Scientist: Our target is a copper/zinc superoxide dismutase domain from a Burkholderiales protein. The site is a patch of strands and neighboring loops, and the binder is a nanobody.

Target sequence: MPDAESAVAVLRTADGREAGKVTLVEVPSGVRLVVEATGLTPGQHGFHIHTNGACEAAPDATTGKSVAFGAAGGHFDPHATKHHGAPGDAPTHSHAGELPNLVADANGRATLQYVNAHVTLAPGPGSVAGRSLIVHADPDDYTTNPAGNSGPRVLCGRIEVAGAK

Starting nanobody: EVQLVESGGGLVQPGGSLTLSCAASGFTSGILFMAWYRQAPGKKRELVAYIFYDGLIDYMKSVKGRFTISRDNAKNSVYLQMNSLRAEDTAVYYCAALTWTHIGHYWGQGTLVTVSS

Folding the sequences together gives this model.
Amino acid sequence: MPDAESAVAVLRTADGREAGKVTLVEVPSGVRLVVEATGLTPGQHGFHIHTNGACEAAPDATTGKSVAFGAAGGHFDPHATKHHGAPGDAPTHSHAGELPNLVADANGRATLQYVNAHVTLAPGPGSVAGRSLIVHADPDDYTTNPAGNSGPRVLCGRIEVAGAK
Amino acid sequence: EVQLVESGGGLVQPGGSLTLSCAASGFTSGILFMAWYRQAPGKKRELVAYIFYDGLIDYMKSVKGRFTISRDNAKNSVYLQMNSLRAEDTAVYYCAALTWTHIGHYWGQGTLVTVSS
């Protein structure tokens, strides 16, 4: 049986270089993420859970143009709220996949610890197991649909639970 | 070889106290997270208390205020002080750890806690 108490996502650039890691732990209050990322431009970067666990380039659903990590789809929104918002918004209000911006220092390194109270690793509609994490080029403004105006996708990693196939 | 060895389980009356200990050895990379899980017969394994590498601690709701997790970095050990024990705390308690490099938990063998007449 897969061990759904924890998961790892290795963050990679579009050309496949490893640039970070996210450890996810199911805790009583939700899923805790521990993030280390490198190679980012200094400043804030949008950071989200995306619906599909695929990191290939693919056509954008709106424009039809191929974009990096397009296969990941849109933000994880299991309750079909259809609204982008801030991390910690009420679960009926915005995407469950919302996370705080990563803040990269002058050397391009970012770290974050955060508990997302709206998701699980255990099976169910709120499960993020096998989905993806995306880091964006620009800051998430925490309000603009669908993606907080956070720009192109620069890192992607599939959320892999221990023992999963 | 990574090992997690629990001790301190036993039979205790309701309202009593126990201290569980977990000695960790054989880790070649840093420990991100250490925790106590428990599993009662026929129940899903559940996270009871945890401590992250930076000292962040939290507990499941039903034990908050009664249980205290602590870590001794010099001994590479984690402890669970369990006070005001109740019958529903009866379970096998497992020490667990995550490292920065290995995917998945390392698990101890478990120590039985029975809270009963």

How do they meet?

Colleague: Every structure and binding effect we discuss is computed, not measured. Numbering is sequential, with no antibody scheme, and residues are the binder's unless I say target.

Leu32 and Phe33 in CDR1 and Phe52 in CDR2 cover target Thr23, Val25 and Val34. Leu47 and Tyr50 meet target Val27, while Arg45 forms a salt bridge with target Glu5. In CDR3, Trp100 lies against target Val34, and His105 hydrogen bonds to target Ser6. This design is our first reference.

Scientist: I'm curious whether leucine in place of both Asp54 and Ile103 holds the target more firmly.

Colleague: No, far less firmly, the predictions say. In the reference, Asp54 hydrogen bonds to target Gln113, and Ile103 rests against target Val8 and Ala162. Leucine's side chain cannot make that bond, which may matter, but the variant has no reliable placement and neither mutation is isolated.

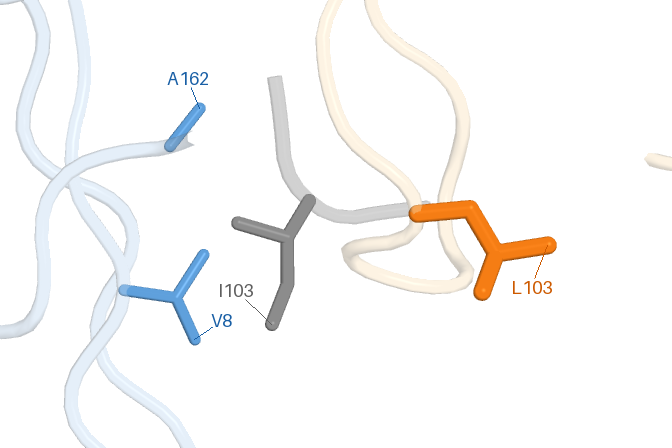
Leucine (orange) in place of Ile103 (gray), overlaid on the reference pose, with target Val8 and Ala162 (blue). These views use one predicted model apiece and draw its polar contacts as dashes; the text counts only contacts that most of the models share.

Scientist: Does serine in place of both Met34 and His102 make the binder less effective?

Colleague: No, it is predicted to be more effective, and becomes the reference. Position 34 makes no steady target contact either way, while Ser102 grazes target Val8 and Lys21, where histidine has no lasting contact. Elsewhere, Tyr53 gains packing and a hydrogen bond with target Gln113, Tyr50 loses its hydrogen bond to target Arg32, and Ile103 eases off target Val8. The benefit may be indirect, through how the loops settle.

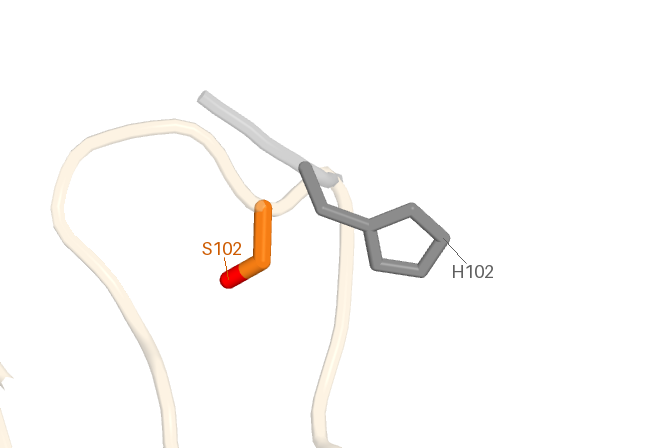
Serine in place of His102, with no target residue close enough to draw.

Scientist: True or false: tyrosine in place of Leu32, with glutamate in place of Phe52, changes binding very little.

Colleague: False; predicted binding deteriorates sharply, leaving no trustworthy pose. Leu32 normally covers target Thr23 and Val34, and Phe52 covers target Val25, Arg32 and Val34. Burying a charge against those valines is probably costly, even beside an arginine, and tyrosine may fit poorly.

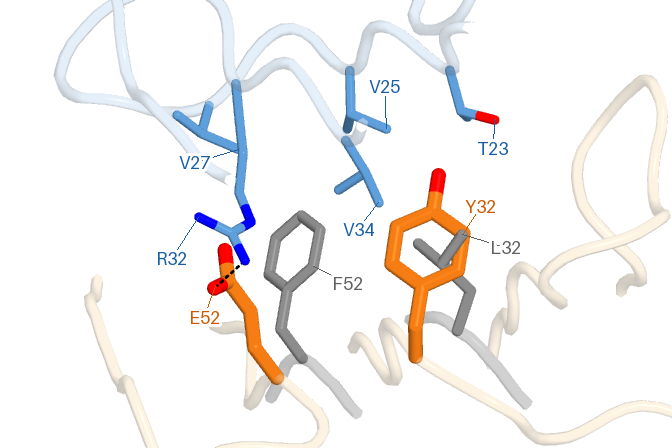
Glutamate in place of Phe52 and tyrosine in place of Leu32, with target Thr23, Val25, Arg32 and Val34.

Scientist: Is the target held more firmly with glutamine in place of Phe52 and tyrosine in place of Leu98?

Colleague: No, much less firmly in the prediction, with no dependable arrangement. Glutamine is neutral but still trades a nonpolar ring for a polar group over the target's valines. Tyrosine also adds bulk where Leu98 meets target Ser6, so either could be responsible.

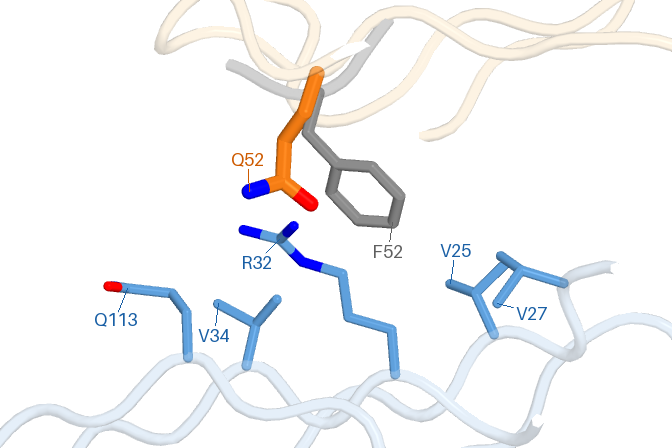
Glutamine in place of Phe52, overlaid on the reference pose, with target Val25, Arg32 and Val34.

Scientist: Is the binder less effective with valine in place of Leu32, tyrosine in place of Phe52 and alanine in place of Thr101?

Colleague: Yes, far less effective as modelled, and its placement is uncertain. Thr101 only brushes target Lys21, so I suspect the other two. Valine shortens the reach toward target Thr23 and Val34, while tyrosine brings a hydroxyl to a largely nonpolar patch.

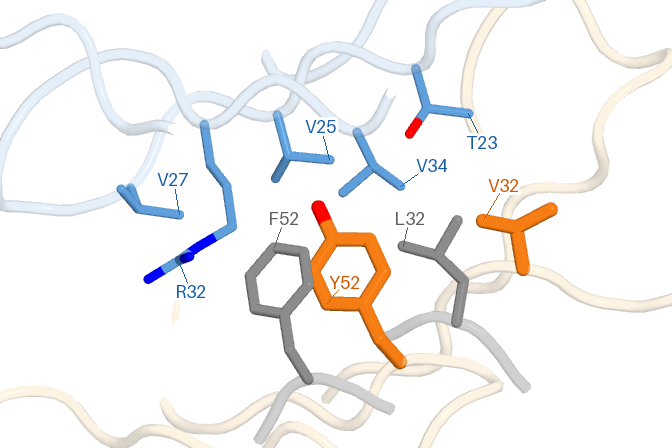
Tyrosine in place of Phe52 and valine in place of Leu32, with target Thr23, Val25 and Val34.

Scientist: True or false: arginine in place of Tyr50, with glutamine in place of both Leu56 and Leu98, makes little difference.

Colleague: False; computed binding falls steeply, and no clear pose emerges. In the reference, Tyr50 leans on target Val27, Leu56 skims target Arg32, and Leu98 meets target Ser6. All three become more polar, and the new arginine might be repelled by target Arg32.

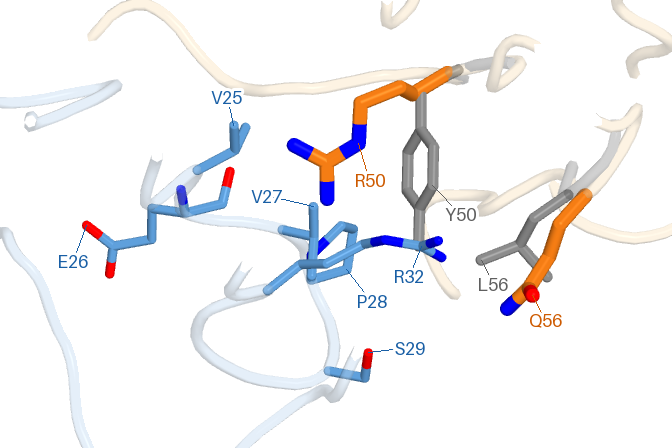
Arginine in place of Tyr50 and glutamine in place of Leu56, overlaid on the reference pose, with target Val27, Pro28 and Arg32.

Scientist: I wonder whether methionine in place of Leu32 and proline in place of Gly104 give a firmer hold.

Colleague: No, the expected hold is weaker. Methionine keeps leucine's contacts with target Thr23 and Val34. Proline settles against target Ala162, which glycine only grazes, and Tyr53 gains contact with target Val34. These contacts don't explain the loss, though proline might strain CDR3.

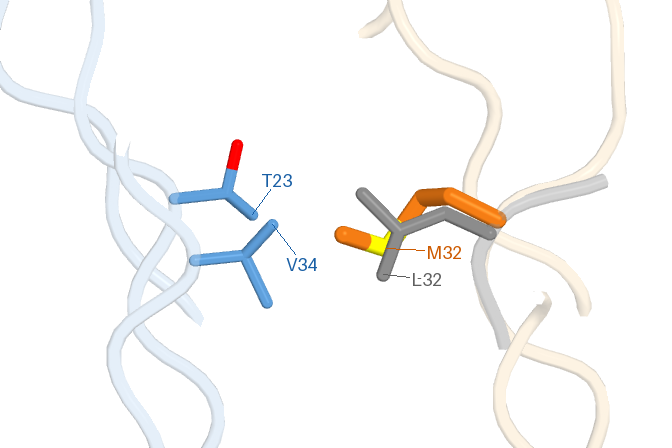
Methionine in place of Leu32, with target Thr23 and Val34.

Scientist: Do phenylalanine in place of Leu98 and proline in place of Ile103 make the binder less effective?

Colleague: Yes, much less effective by prediction, with no credible docking. A ring may not fit where Leu98 meets target Ser6. Ile103 only lightly touches target Ser6, Val8 and Ala162, but proline restricts the backbone and could reshape the loop.

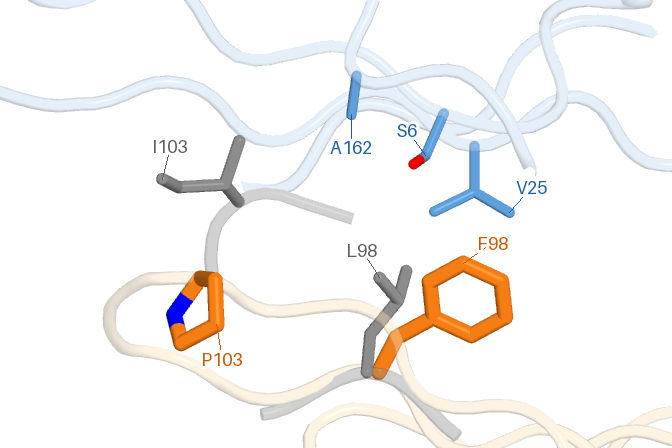
Phenylalanine in place of Leu98 and proline in place of Ile103, overlaid on the reference pose, with target Ser6, Val25 and Ala162.

Scientist: True or false: binding hardly changes with tryptophan in place of Leu98, serine in place of Thr101 and valine in place of Ile103.

Colleague: False; modelled binding is far worse, and the new contacts can't be assigned. The mutations at 101 and 103 each trim a residue with only glancing contacts. The large ring near target Ser6 seems the likelier cause, though it isn't tested alone.

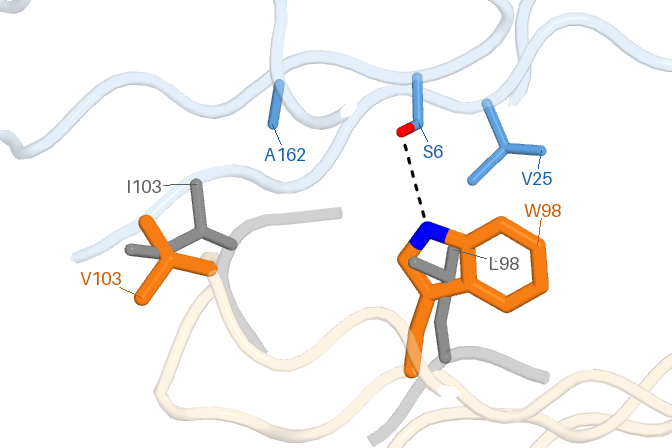
Tryptophan in place of Leu98 and valine in place of Ile103, with target Ser6, Val25 and Ala162.

Scientist: Would isoleucine in place of Tyr59, valine in place of Trp100 and glutamate in place of Ser102 tighten the grip?

Colleague: No, the predicted grip is far looser, without a settled pose. Tyr59 and Ser102 make only marginal contact, but Trp100 lies across target Val34 and Glu36 and makes a backbone hydrogen bond to target Lys21. Valine probably cannot cover that much surface.

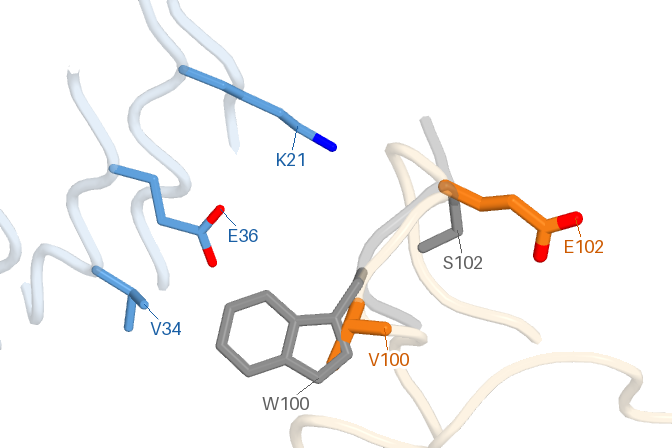
Valine in place of Trp100 and glutamate in place of Ser102, overlaid on the reference pose, with target Lys21, Val34 and Glu36.

Scientist: True or false: glutamine in place of both Leu32 and Ser102, with tyrosine in place of Leu98, leaves binding much the same.

Colleague: False; computed binding deteriorates greatly, and the binder can't be placed with confidence. Position 32 turns polar beside target Val34, and position 98 again carries a ring near target Ser6. Either could hurt, as could enlarging the peripheral Ser102.

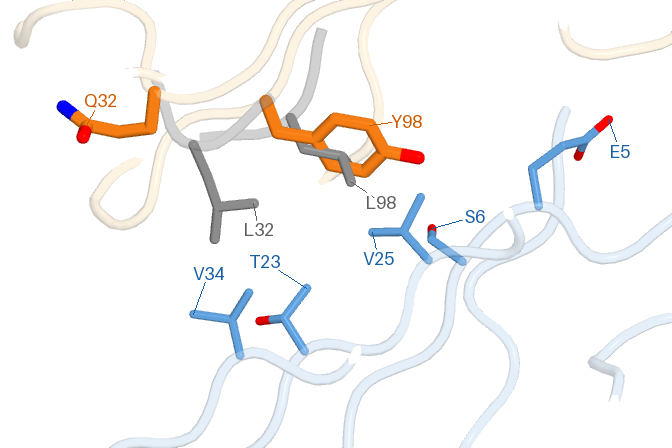
Tyrosine in place of Leu98 and glutamine in place of Leu32, overlaid on the reference pose, with target Ser6, Thr23 and Val34.

Scientist: I'd like your view on whether asparagine in place of Tyr50 and phenylalanine in place of Tyr53 hold the target more firmly.

Colleague: Yes, more firmly as predicted, so both join the two serines in the reference. Phe53 still rests on target Gln113, without tyrosine's hydrogen bond. Asn50 only skims target Val27 and Pro28, but Phe52 now reaches that valine and Asp58 that proline. This new packing may compensate, though neither mutation can take sole credit.

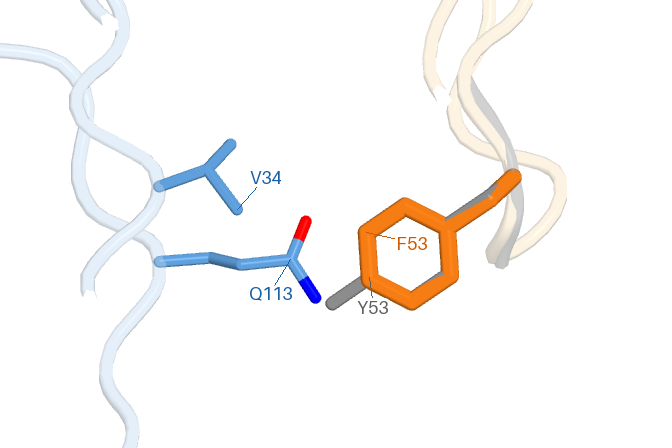
Phenylalanine in place of Tyr53, with target Val34 and Gln113.

Scientist: Do tryptophan in place of Ser102 and tyrosine in place of His105 render the binder less effective?

Colleague: Yes, it is expected to be far less effective. Trp102 loses serine's light contacts. Tyr105 stays against target Glu5 and Ser6 and adds a hydrogen bond between its backbone and that of target Lys165, but histidine's bond to target Ser6 disappears. Although Tyr37 gains a hydrogen bond to target Glu5, Arg45 loses its salt bridge there. Leu32 also leaves target Val34, and Trp100 leaves target Glu36, suggesting that the added bulk shifts the interface.

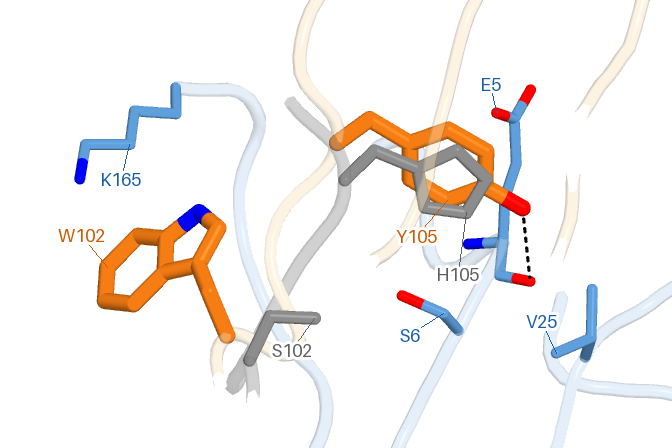
Tyrosine in place of His105 and tryptophan in place of Ser102, with target Glu5, Ser6 and Lys165.

Scientist: True or false: tryptophan in place of Leu32 and tyrosine in place of Ser102 have little effect.

Colleague: False; predicted binding drops a long way, with no convincing pose. Tryptophan may overfill leucine's space against target Thr23 and Val34, and tyrosine could crowd the edge where serine brushes target Val8 and Lys21.

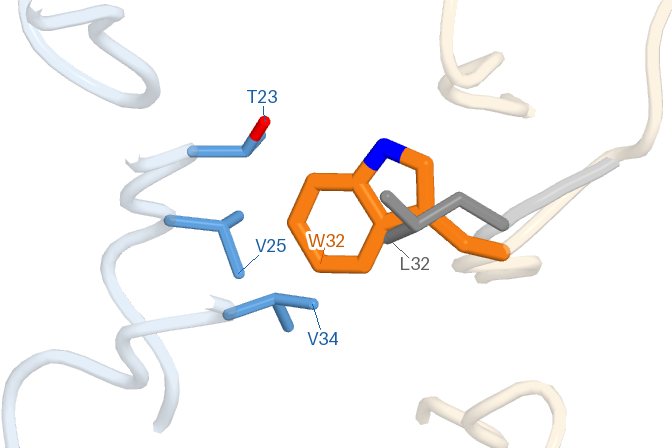
Tryptophan in place of Leu32, with target Thr23, Val25 and Val34.

Scientist: Is the hold firmer with tyrosine in place of Asn50, valine in place of Ile103 and histidine in place of Tyr106?

Colleague: Yes, the modelled hold is firmer, and all three are kept. The restored Tyr50 rests on target Val27 again, Val103 grazes the target much as isoleucine does, and position 106 has no steady contact either way. Ser102 gains a backbone hydrogen bond to target Lys21, while Leu47 and Asp58 lose their packing against target Pro28. The restored ring and new bond plausibly outweigh those losses.

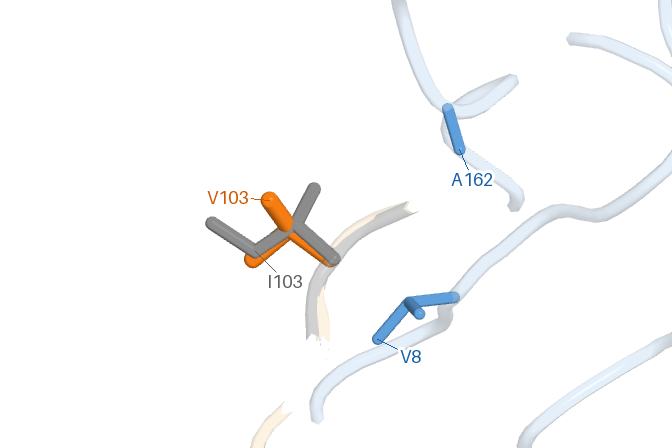
Valine in place of Ile103, with target Val8 and Ala162.

Scientist: Which design is best overall?

Colleague: That one, with a confidently modelled interface and far better predicted binding than the start. It differs by Ser34, Phe53, Ser102, Val103 and His106.

Its sequence: EVQLVESGGGLVQPGGSLTLSCAASGFTSGILFSAWYRQAPGKKRELVAYIFFDGLIDYMKSVKGRFTISRDNAKNSVYLQMNSLRAEDTAVYYCAALTWTSVGHHWGQGTLVTVSS

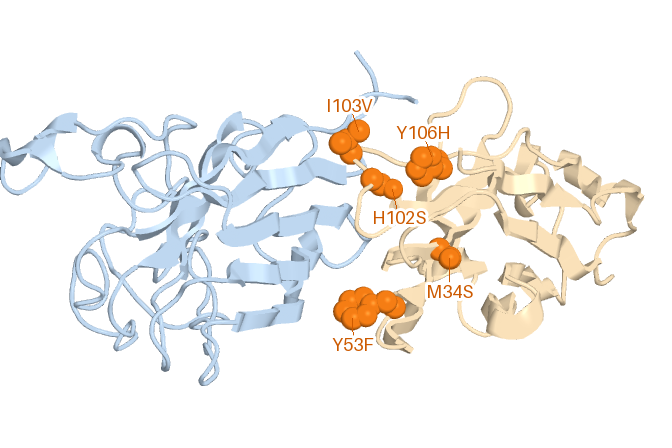
The final complex, target pale blue and binder pale orange, with side chains that differ from the start as orange spheres.

Scientist: So what does this target want from a binder?

Colleague: The predictions favor nonpolar cover for target Val25, Val27 and Val34: leucine at 32 and 47, and aromatic rings from Phe33, Tyr50, Phe52, Phe53 and Trp100. Around that core they favor polar partners, with salt bridges from Arg45 to target Glu5 and Asp54 to target Arg32, a hydrogen bond from His105 to target Ser6, and backbone hydrogen bonds from Trp100 and a small Ser102 to target Lys21.

They argue against replacing Leu32, Phe52 or Leu98, shrinking Trp100, adding bulk at 102 or 105, and putting proline at 103 or 104. Each of those warnings comes from mutations made together, so the cost of any single one remains an inference.